Designing a minibinder for a chagasin-domain protein

The target is a proteinase inhibitor I42 chagasin domain-containing protein from Geobacter pickeringii, possibly just one domain of it. Every structure and outcome here is a computational prediction, and none comes from an assay.

Target sequence: MRLAVGETHRLRLTGRGSAGYGWEMSVTGDGEAVRVTKEFLPLPPTLPTGGPLPPGYSRDEEVVITALAPGTATVRLVQRRAWEREKPPLKELLLGVRVTGRAGGAD

Starting binder: QIFNETMRKTKKGKLKKLTLRMIVRKKSKKKILVVVKILYNGKLISFYTGVLKKSEKSKLREMRKAFKKNFLDLAEVLLQ

Computed backbone of the complex, before any changes:
Amino acid sequence: MRLAVGETHRLRLTGRGSAGYGWEMSVTGDGEAVRVTKEFLPLPPTLPTGGPLPPGYSRDEEVVITALAPGTATVRLVQRRAWEREKPPLKELLLGVRVTGRAGGAD
Amino acid sequence: QIFNETMRKTKKGKLKKLTLRMIVRKKSKKKILVVVKILYNGKLISFYTGVLKKSEKSKLREMRKAFKKNFLDLAEVLLQ
Repeated sequence: MRLAVGETHRLRLTGRGSAGYGWEMSVTGDGEAVRVTKEFLPLPPTLPTGGPLPPGYSRDEEVVITALAPGTATVRLVQRRAWEREKPPLKELLLGVRVTGRAGGAD
Repeated sequence: QIFNETMRKTKKGKLKKLTLRMIVRKKSKKKILVVVKILYNGKLISFYTGVLKKSEKSKLREMRKAFKKNFLDLAEVLLQ
């Protein structure tokens, strides 16, 4: 993906915490080109606030990638159980980020 | 060993209770059994079982952290 300095990109991660899975995040390349944060999403408005949840419910998470300086970075997102490092992750996402100066993309 | 954590909230006169229970016991000479349960008002809503080698006992801390995180996430939902 391409971002100008000051732009953000958001993506949703499906949670499976009820089975012990967590999302792990790492950044390689120009680490100062981006800031990456990960937070739990609020409850969906369709869930009953006072009623039972479906068995095994897990909260989803959101990753926010903020472009800080020109450069390139790779954001790696891995869903795994922290104690099962010898197994392939349940899910892996690799996001290539190219940051350019100034909004509007002057050449 | 048994690790219990309970969170309670009273809202509109109704008590809501969420319990995390993690049970660690010997399965054999070289293996341990781990059982993790979450109960909401007495009803089982999450259940995990796993077997570790005794040599992997250090993994128990990571397991407890992962399931406690899920428990706290559910508490934010269920104990409103």

The 80-residue binder lays its helix across a site made mostly of target loops. Binder K59, M63 and F67 gather around target W83, and N70 meets target G17. Further along, binder D73 lies against target F40, E76 pairs with target R59, and L74, V77 and L78 rest on target Y57, L43 and L53 respectively. Binder K69 sits near the like-charged target K38. On the binder's fourth strand, I45 makes a backbone hydrogen bond with target G56.

Each design mutates the best one so far, called the reference. Mutations always name binder residues.

Design 1. I45L, on the fourth strand, makes the binder more likely to bind, by the model. Leucine keeps the backbone hydrogen bond with target G56 and adds a contact with target L53. Moving the branch one carbon outward probably lets the side chain reach this hydrophobic neighbor. L45 enters the reference.

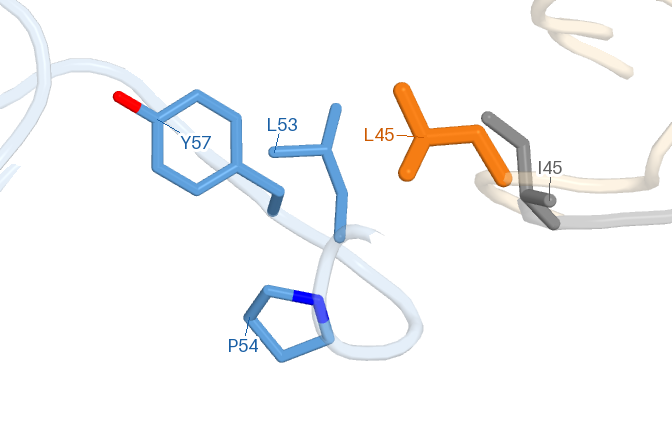
I45L with target L53, P54 and Y57, showing the old side chain in gray, the new one in orange and target residues in blue. The close-ups each come from a single predicted structure, whose polar contacts are dashed; the text follows the consensus of the predictions, so the two can differ.

Design 2. F67H, in the helix, leaves the binder far less likely to bind, by the model. Phenylalanine covers target A19, G20 and W83, whereas histidine yields no reliable complex. Its smaller, polar ring is probably a poor match for this largely nonpolar patch.

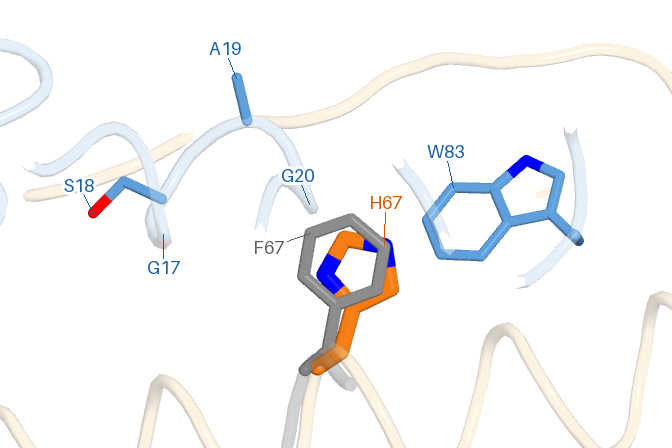
F67H laid onto the earlier pose, with target A19, G20 and W83.

Design 3. With M63Q, one helical turn earlier, the model finds binding far less likely. Methionine lies against target W83, and with glutamine the binder has no dependable placement. The two are similar in length, so the likely problem is a polar amide pressed against the tryptophan ring.

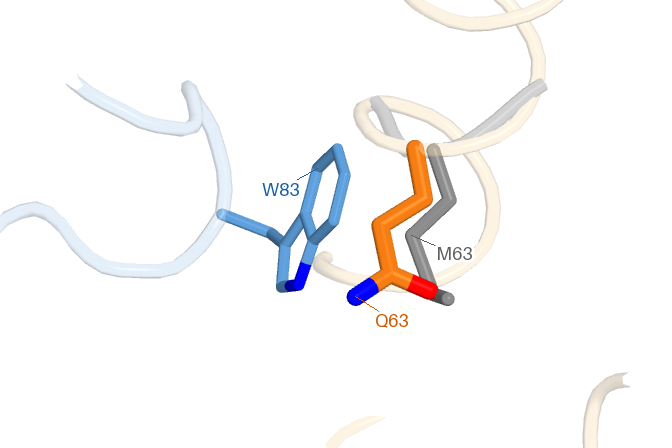
M63Q laid onto the earlier pose, with target W83.

Design 4. F67V is far less likely to bind, by the model, and no convincing arrangement emerges. Valine is hydrophobic, but probably too short to span target A19, G20 and W83 as phenylalanine does. Being branched next to the backbone, it is also less comfortable in a helix.

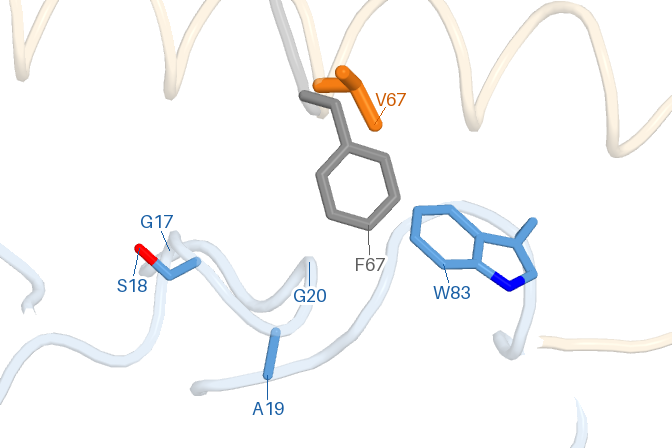
F67V laid onto the earlier pose, with target A19, G20 and W83.

Design 5. E76K, near the helix's end, makes binding far less likely in the model. Glutamate forms a salt bridge with target R59, while the lysine variant cannot be placed with confidence. Replacing an attraction with a repulsion between positive charges is the natural explanation.

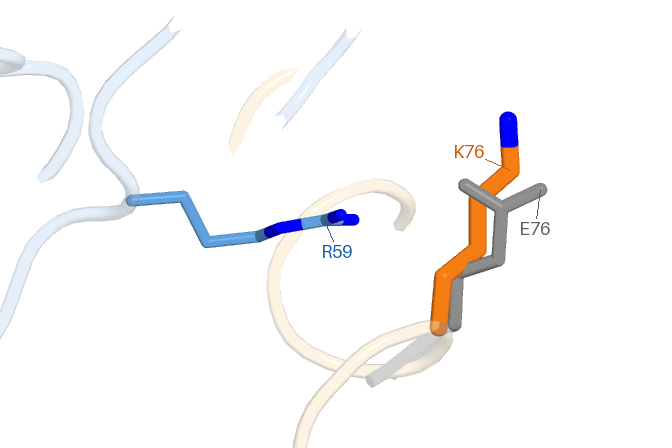
E76K laid onto the earlier pose, with target R59.

Design 6. For K59V, early in the helix, predicted binding is far less likely. The lysine lies along target W83, hydrogen-bonds to its backbone and forms a salt bridge with target E86. Valine has neither the reach nor the charge for this, which may be why the model finds no trustworthy pose.

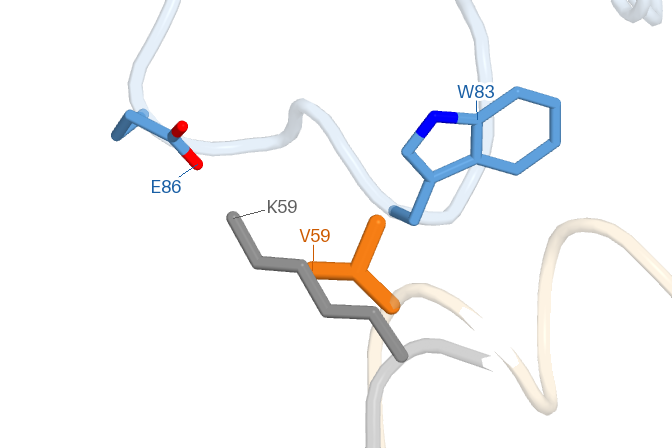
K59V laid onto the earlier pose, with target W83 and E86.

Design 7. N70L, in mid-helix, is far less likely to bind, by the model. Leucine keeps asparagine's contact with target G17 and adds S18. Binder S46 gains a hydrogen bond to that serine's backbone, and binder Y48 and A66 reach target W83. However, target R59 loses both its salt bridge with binder E76 and a hydrogen bond with the backbone of binder D73. These losses may outweigh the gains, so the reference stays.

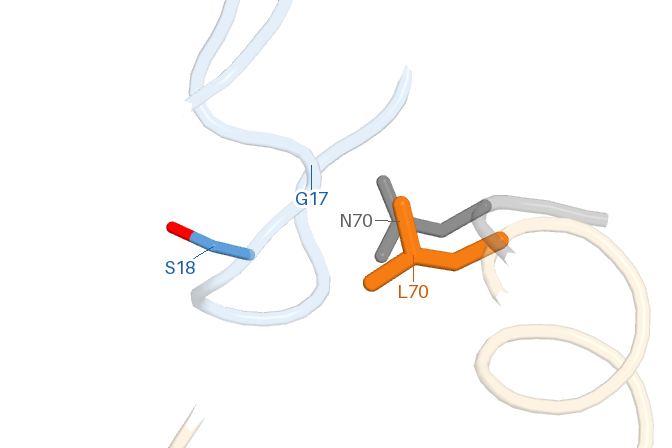
N70L with target G17 and S18.

Design 8. V77R, toward the helix's end, gives a binder the model considers far less likely to bind. Valine nestles against target L43 and R59, and with arginine the pose becomes uncertain. A long, positive side chain probably suits neither the leucine nor the like-charged arginine.

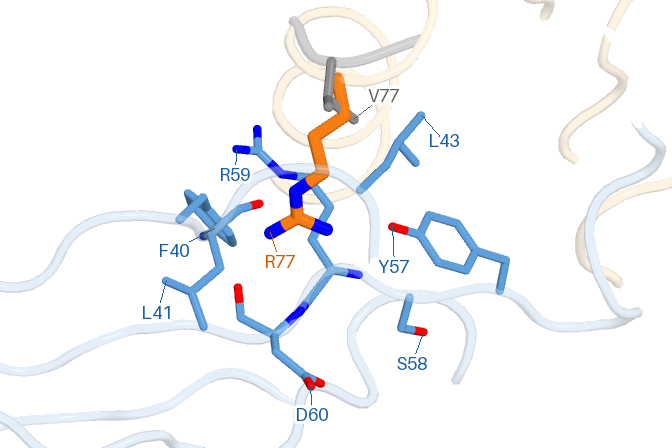
V77R laid onto the earlier pose, with target F40, L43, Y57 and R59.

Design 9. With F67L, binding is far less likely, by the model, which offers no reliable complex. Leucine is hydrophobic and favors helices, so those properties seem insufficient here. Target A19, G20 and W83 appear to need the broad, flat, nonpolar face of phenylalanine.

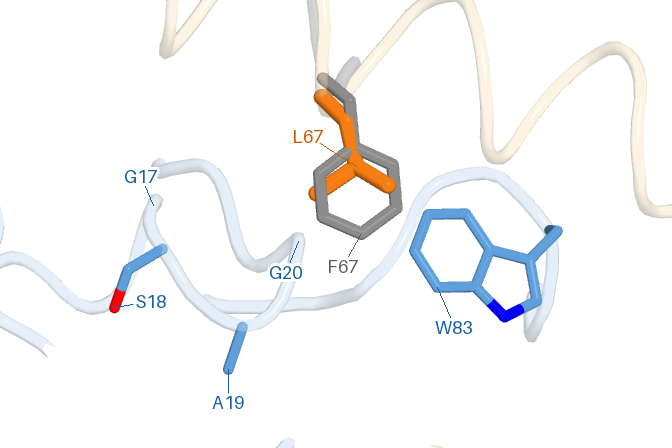
F67L with target A19, G20 and W83.

Design 10. N70H makes the binder more likely to bind, by the model. Histidine extends the contact with target G17 to S18 and S58, and binder A66 meets target W83. Binder D73 trades its backbone hydrogen bond to target R59 for packing against it. Binder K69 moves away from target K38, but that also happens with N70L. Unlike leucine, histidine reaches target S58 and preserves the binder E76 salt bridge, suggesting that a polar ring suits this serine-lined spot. H70 joins L45 in the reference.

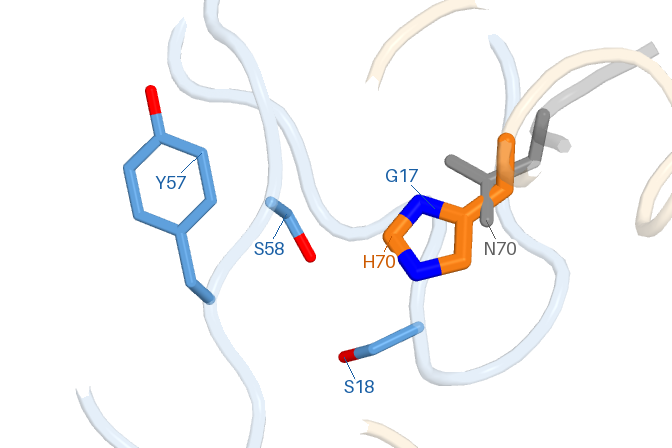
N70H with target G17, S18, Y57 and S58.

Design 11. With D73N, one turn further along, the model rates binding as more likely. Aspartate rests against target R59, whereas asparagine lies on target F40 and restores the backbone hydrogen bond to R59. A neutral amide is plausibly easier than a charge to set beside an aromatic ring. Elsewhere, binder Y40 on the third strand gains a hydrogen bond to the backbone of target T49. Binder L45 regains its hold on target L53, which had lapsed, and binder A66 leaves target W83. N73 is carried forward.

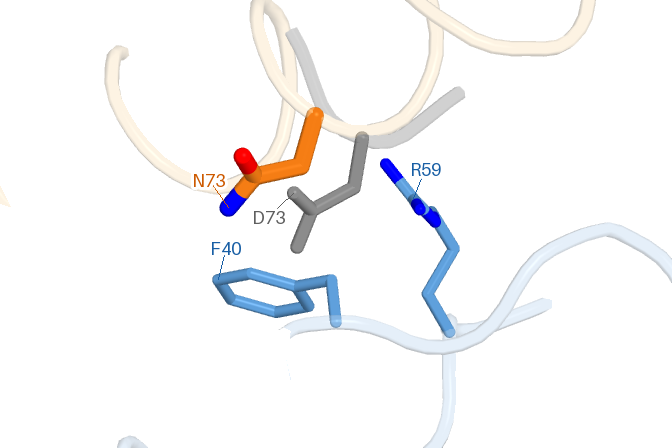
D73N with target F40 and R59.

Design 12. Y48F, on the fourth strand, is far less likely to bind, by the model. Tyrosine touches target A19 in the reference, and removing just its hydroxyl leaves no credible pose. That packing contact does not explain why the hydroxyl should matter so much.

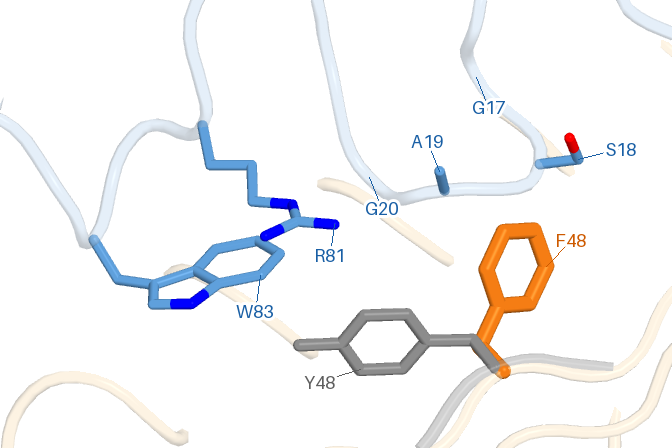
Y48F laid onto the earlier pose, with target A19, R81 and W83.

Design 13. L78N, at the helix's end, makes modelled binding far less likely. Leucine forms a hydrophobic cluster with target L43 and L53, while the asparagine variant has no well-defined position on the target. An amide would probably give up water here without finding hydrogen-bond partners in return.

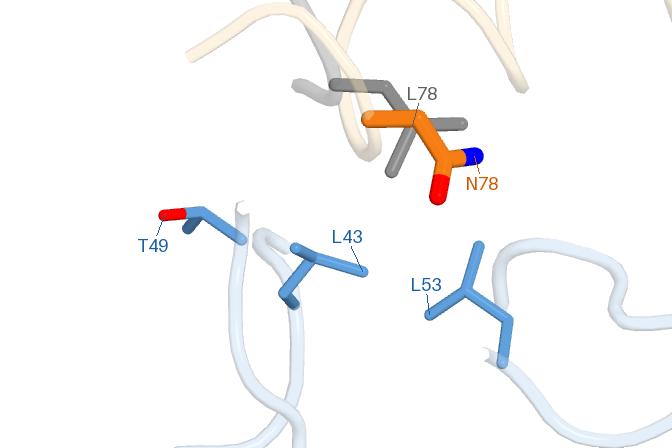
L78N laid onto the earlier pose, with target L43, T49 and L53.

Design 14. E62D, early in the helix, is less likely to bind, by the model. The shorter aspartate keeps glutamate's charge and its contacts with target A82 and W83, yet binder Y40 loses its hydrogen bond to target T49. The local contacts do not explain that distant change. The reference keeps E62.

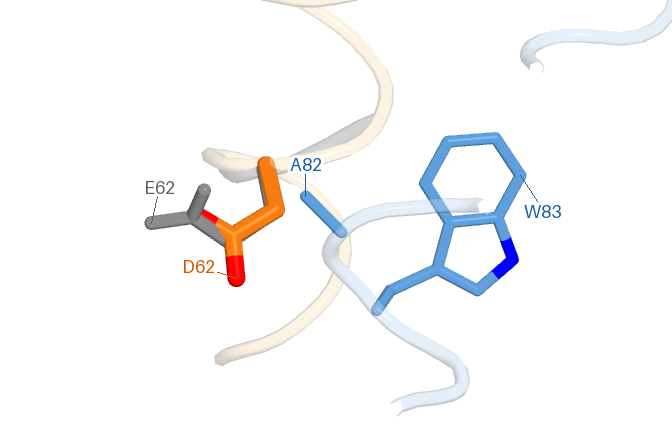
E62D with target A82 and W83.

Design 15. M63F leaves the binder far less likely to bind in the model. An aromatic ring might seem a good partner for target W83, but no dependable complex results. Together with M63Q, this suggests that the position needs a side chain that is slim and flexible as well as nonpolar.

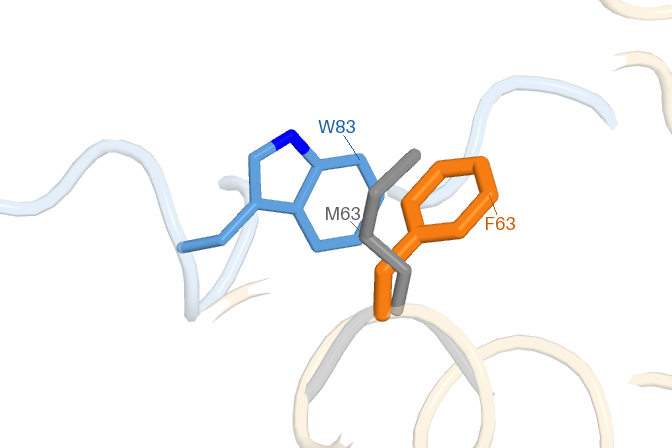
M63F laid onto the earlier pose, with target W83.

Design 16. With N73W, the model judges binding less likely. Tryptophan gives up asparagine's contact with target F40 and the backbone hydrogen bond to R59, lying instead against Y57, S58 and R59. The binder shifts, and although its A66 reaches target W83, its Y40 and L45 lose their hydrogen bonds and its V77 leaves target R59. The large ring seems to gain local contact by displacing the rest of the interface. N73 stays.

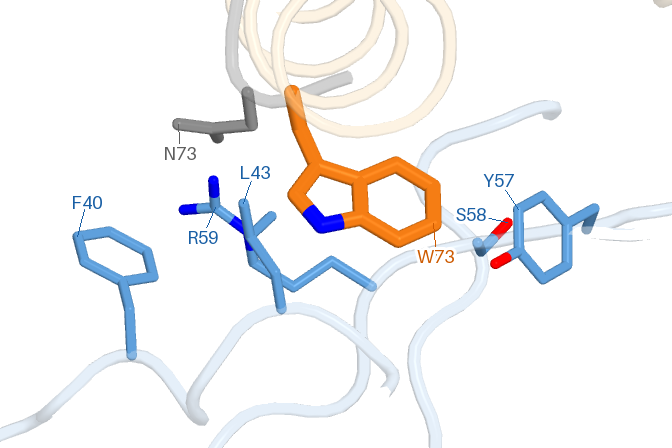
N73W with target F40, Y57, S58 and R59.

Design 17. F67Y is far less likely to bind, by the model, and its placement is unreliable. Tyrosine keeps the ring that covers target A19, G20 and W83, but its hydroxyl may lack room or a partner. With histidine, valine and leucine also faring poorly, the patch appears selective for both shape and nonpolar character.

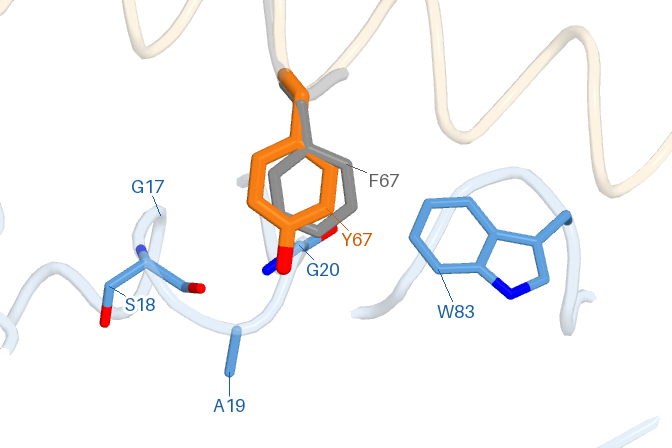
F67Y laid onto the earlier pose, with target A19, G20 and W83.

Design 18. For L74K, late in the helix, the model makes binding far less likely. Leucine rests on target Y57, whereas lysine has no consistent target contact and the binder adopts a different pose. A charged tip probably cannot replace the compact hydrophobic surface against the tyrosine ring.

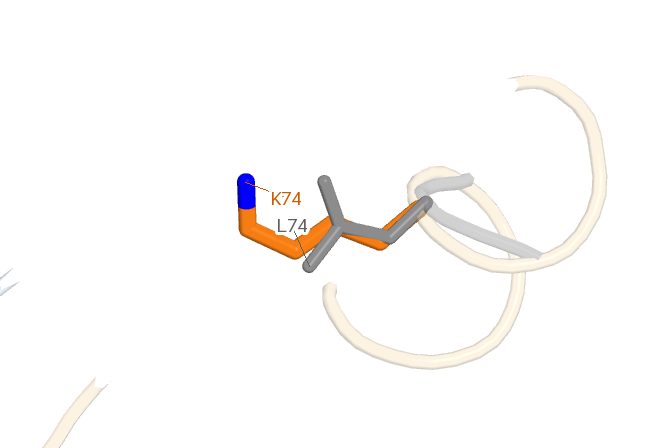
L74K with the old binder laid onto the new pose, and no target residue close enough to draw.

Design 19. L78F is less likely to bind, by the model. Phenylalanine keeps leucine's contacts with target L43 and L53 and adds Y57, but binder Y40 loses its hydrogen bond to target T49. The penalty is milder than with asparagine, suggesting that hydrophobicity matters most here and extra bulk disturbs the fit. L78 stays.

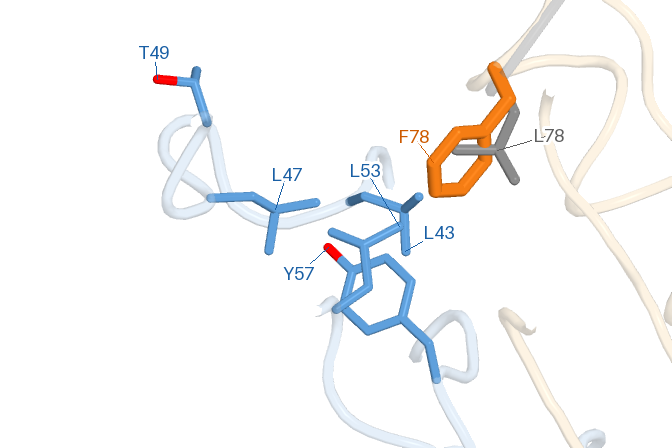
L78F with target L43, T49, L53 and Y57.

The best overall is design 11, which carries I45L, N70H and D73N. By the model, it is far more likely to bind than the starting design, and its interface is predicted with confidence. In this complex, binder H70 also hydrogen-bonds to the backbone of target S18. Like charges remain close, with binder K69 near target K38 and binder E56 near target E86.

Final binder: QIFNETMRKTKKGKLKKLTLRMIVRKKSKKKILVVVKILYNGKLLSFYTGVLKKSEKSKLREMRKAFKKHFLNLAEVLLQ

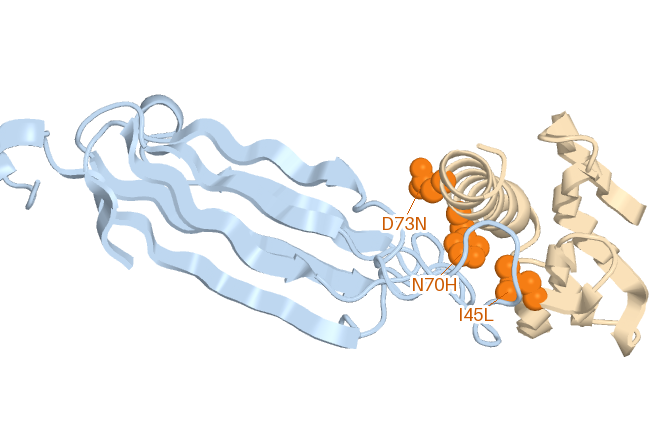
The whole final complex, with the target in pale blue, the binder in pale orange and the side chains that differ from the start as orange spheres.

The predictions favor a binder that fits closely around target W83, A19 and G20, using phenylalanine at 67, flexible methionine at 63, glutamate at 62 and tyrosine at 48. They also favor complementary charges, with binder K59 facing target E86 and binder E76 facing target R59.

In mid-helix, the preference is for moderately sized polar residues: histidine at 70 against target G17, S18 and S58, and asparagine at 73 beside target F40. Target L43, L53 and Y57 call for aliphatic side chains, supplied by binder L45, L74, V77 and L78. The hydrogen bonds from binder L45 and Y40 to the backbones of target G56 and T49 also seem worth preserving.

The predictions argue against polar or charged replacements at the hydrophobic positions, a positive charge facing target R59, leucine at 70, and extra bulk at 63, 73 or 78. They also discourage adding a hydroxyl at 67 or removing the one at 48. A new local contact seems to help only when the rest of the interface stays largely in place.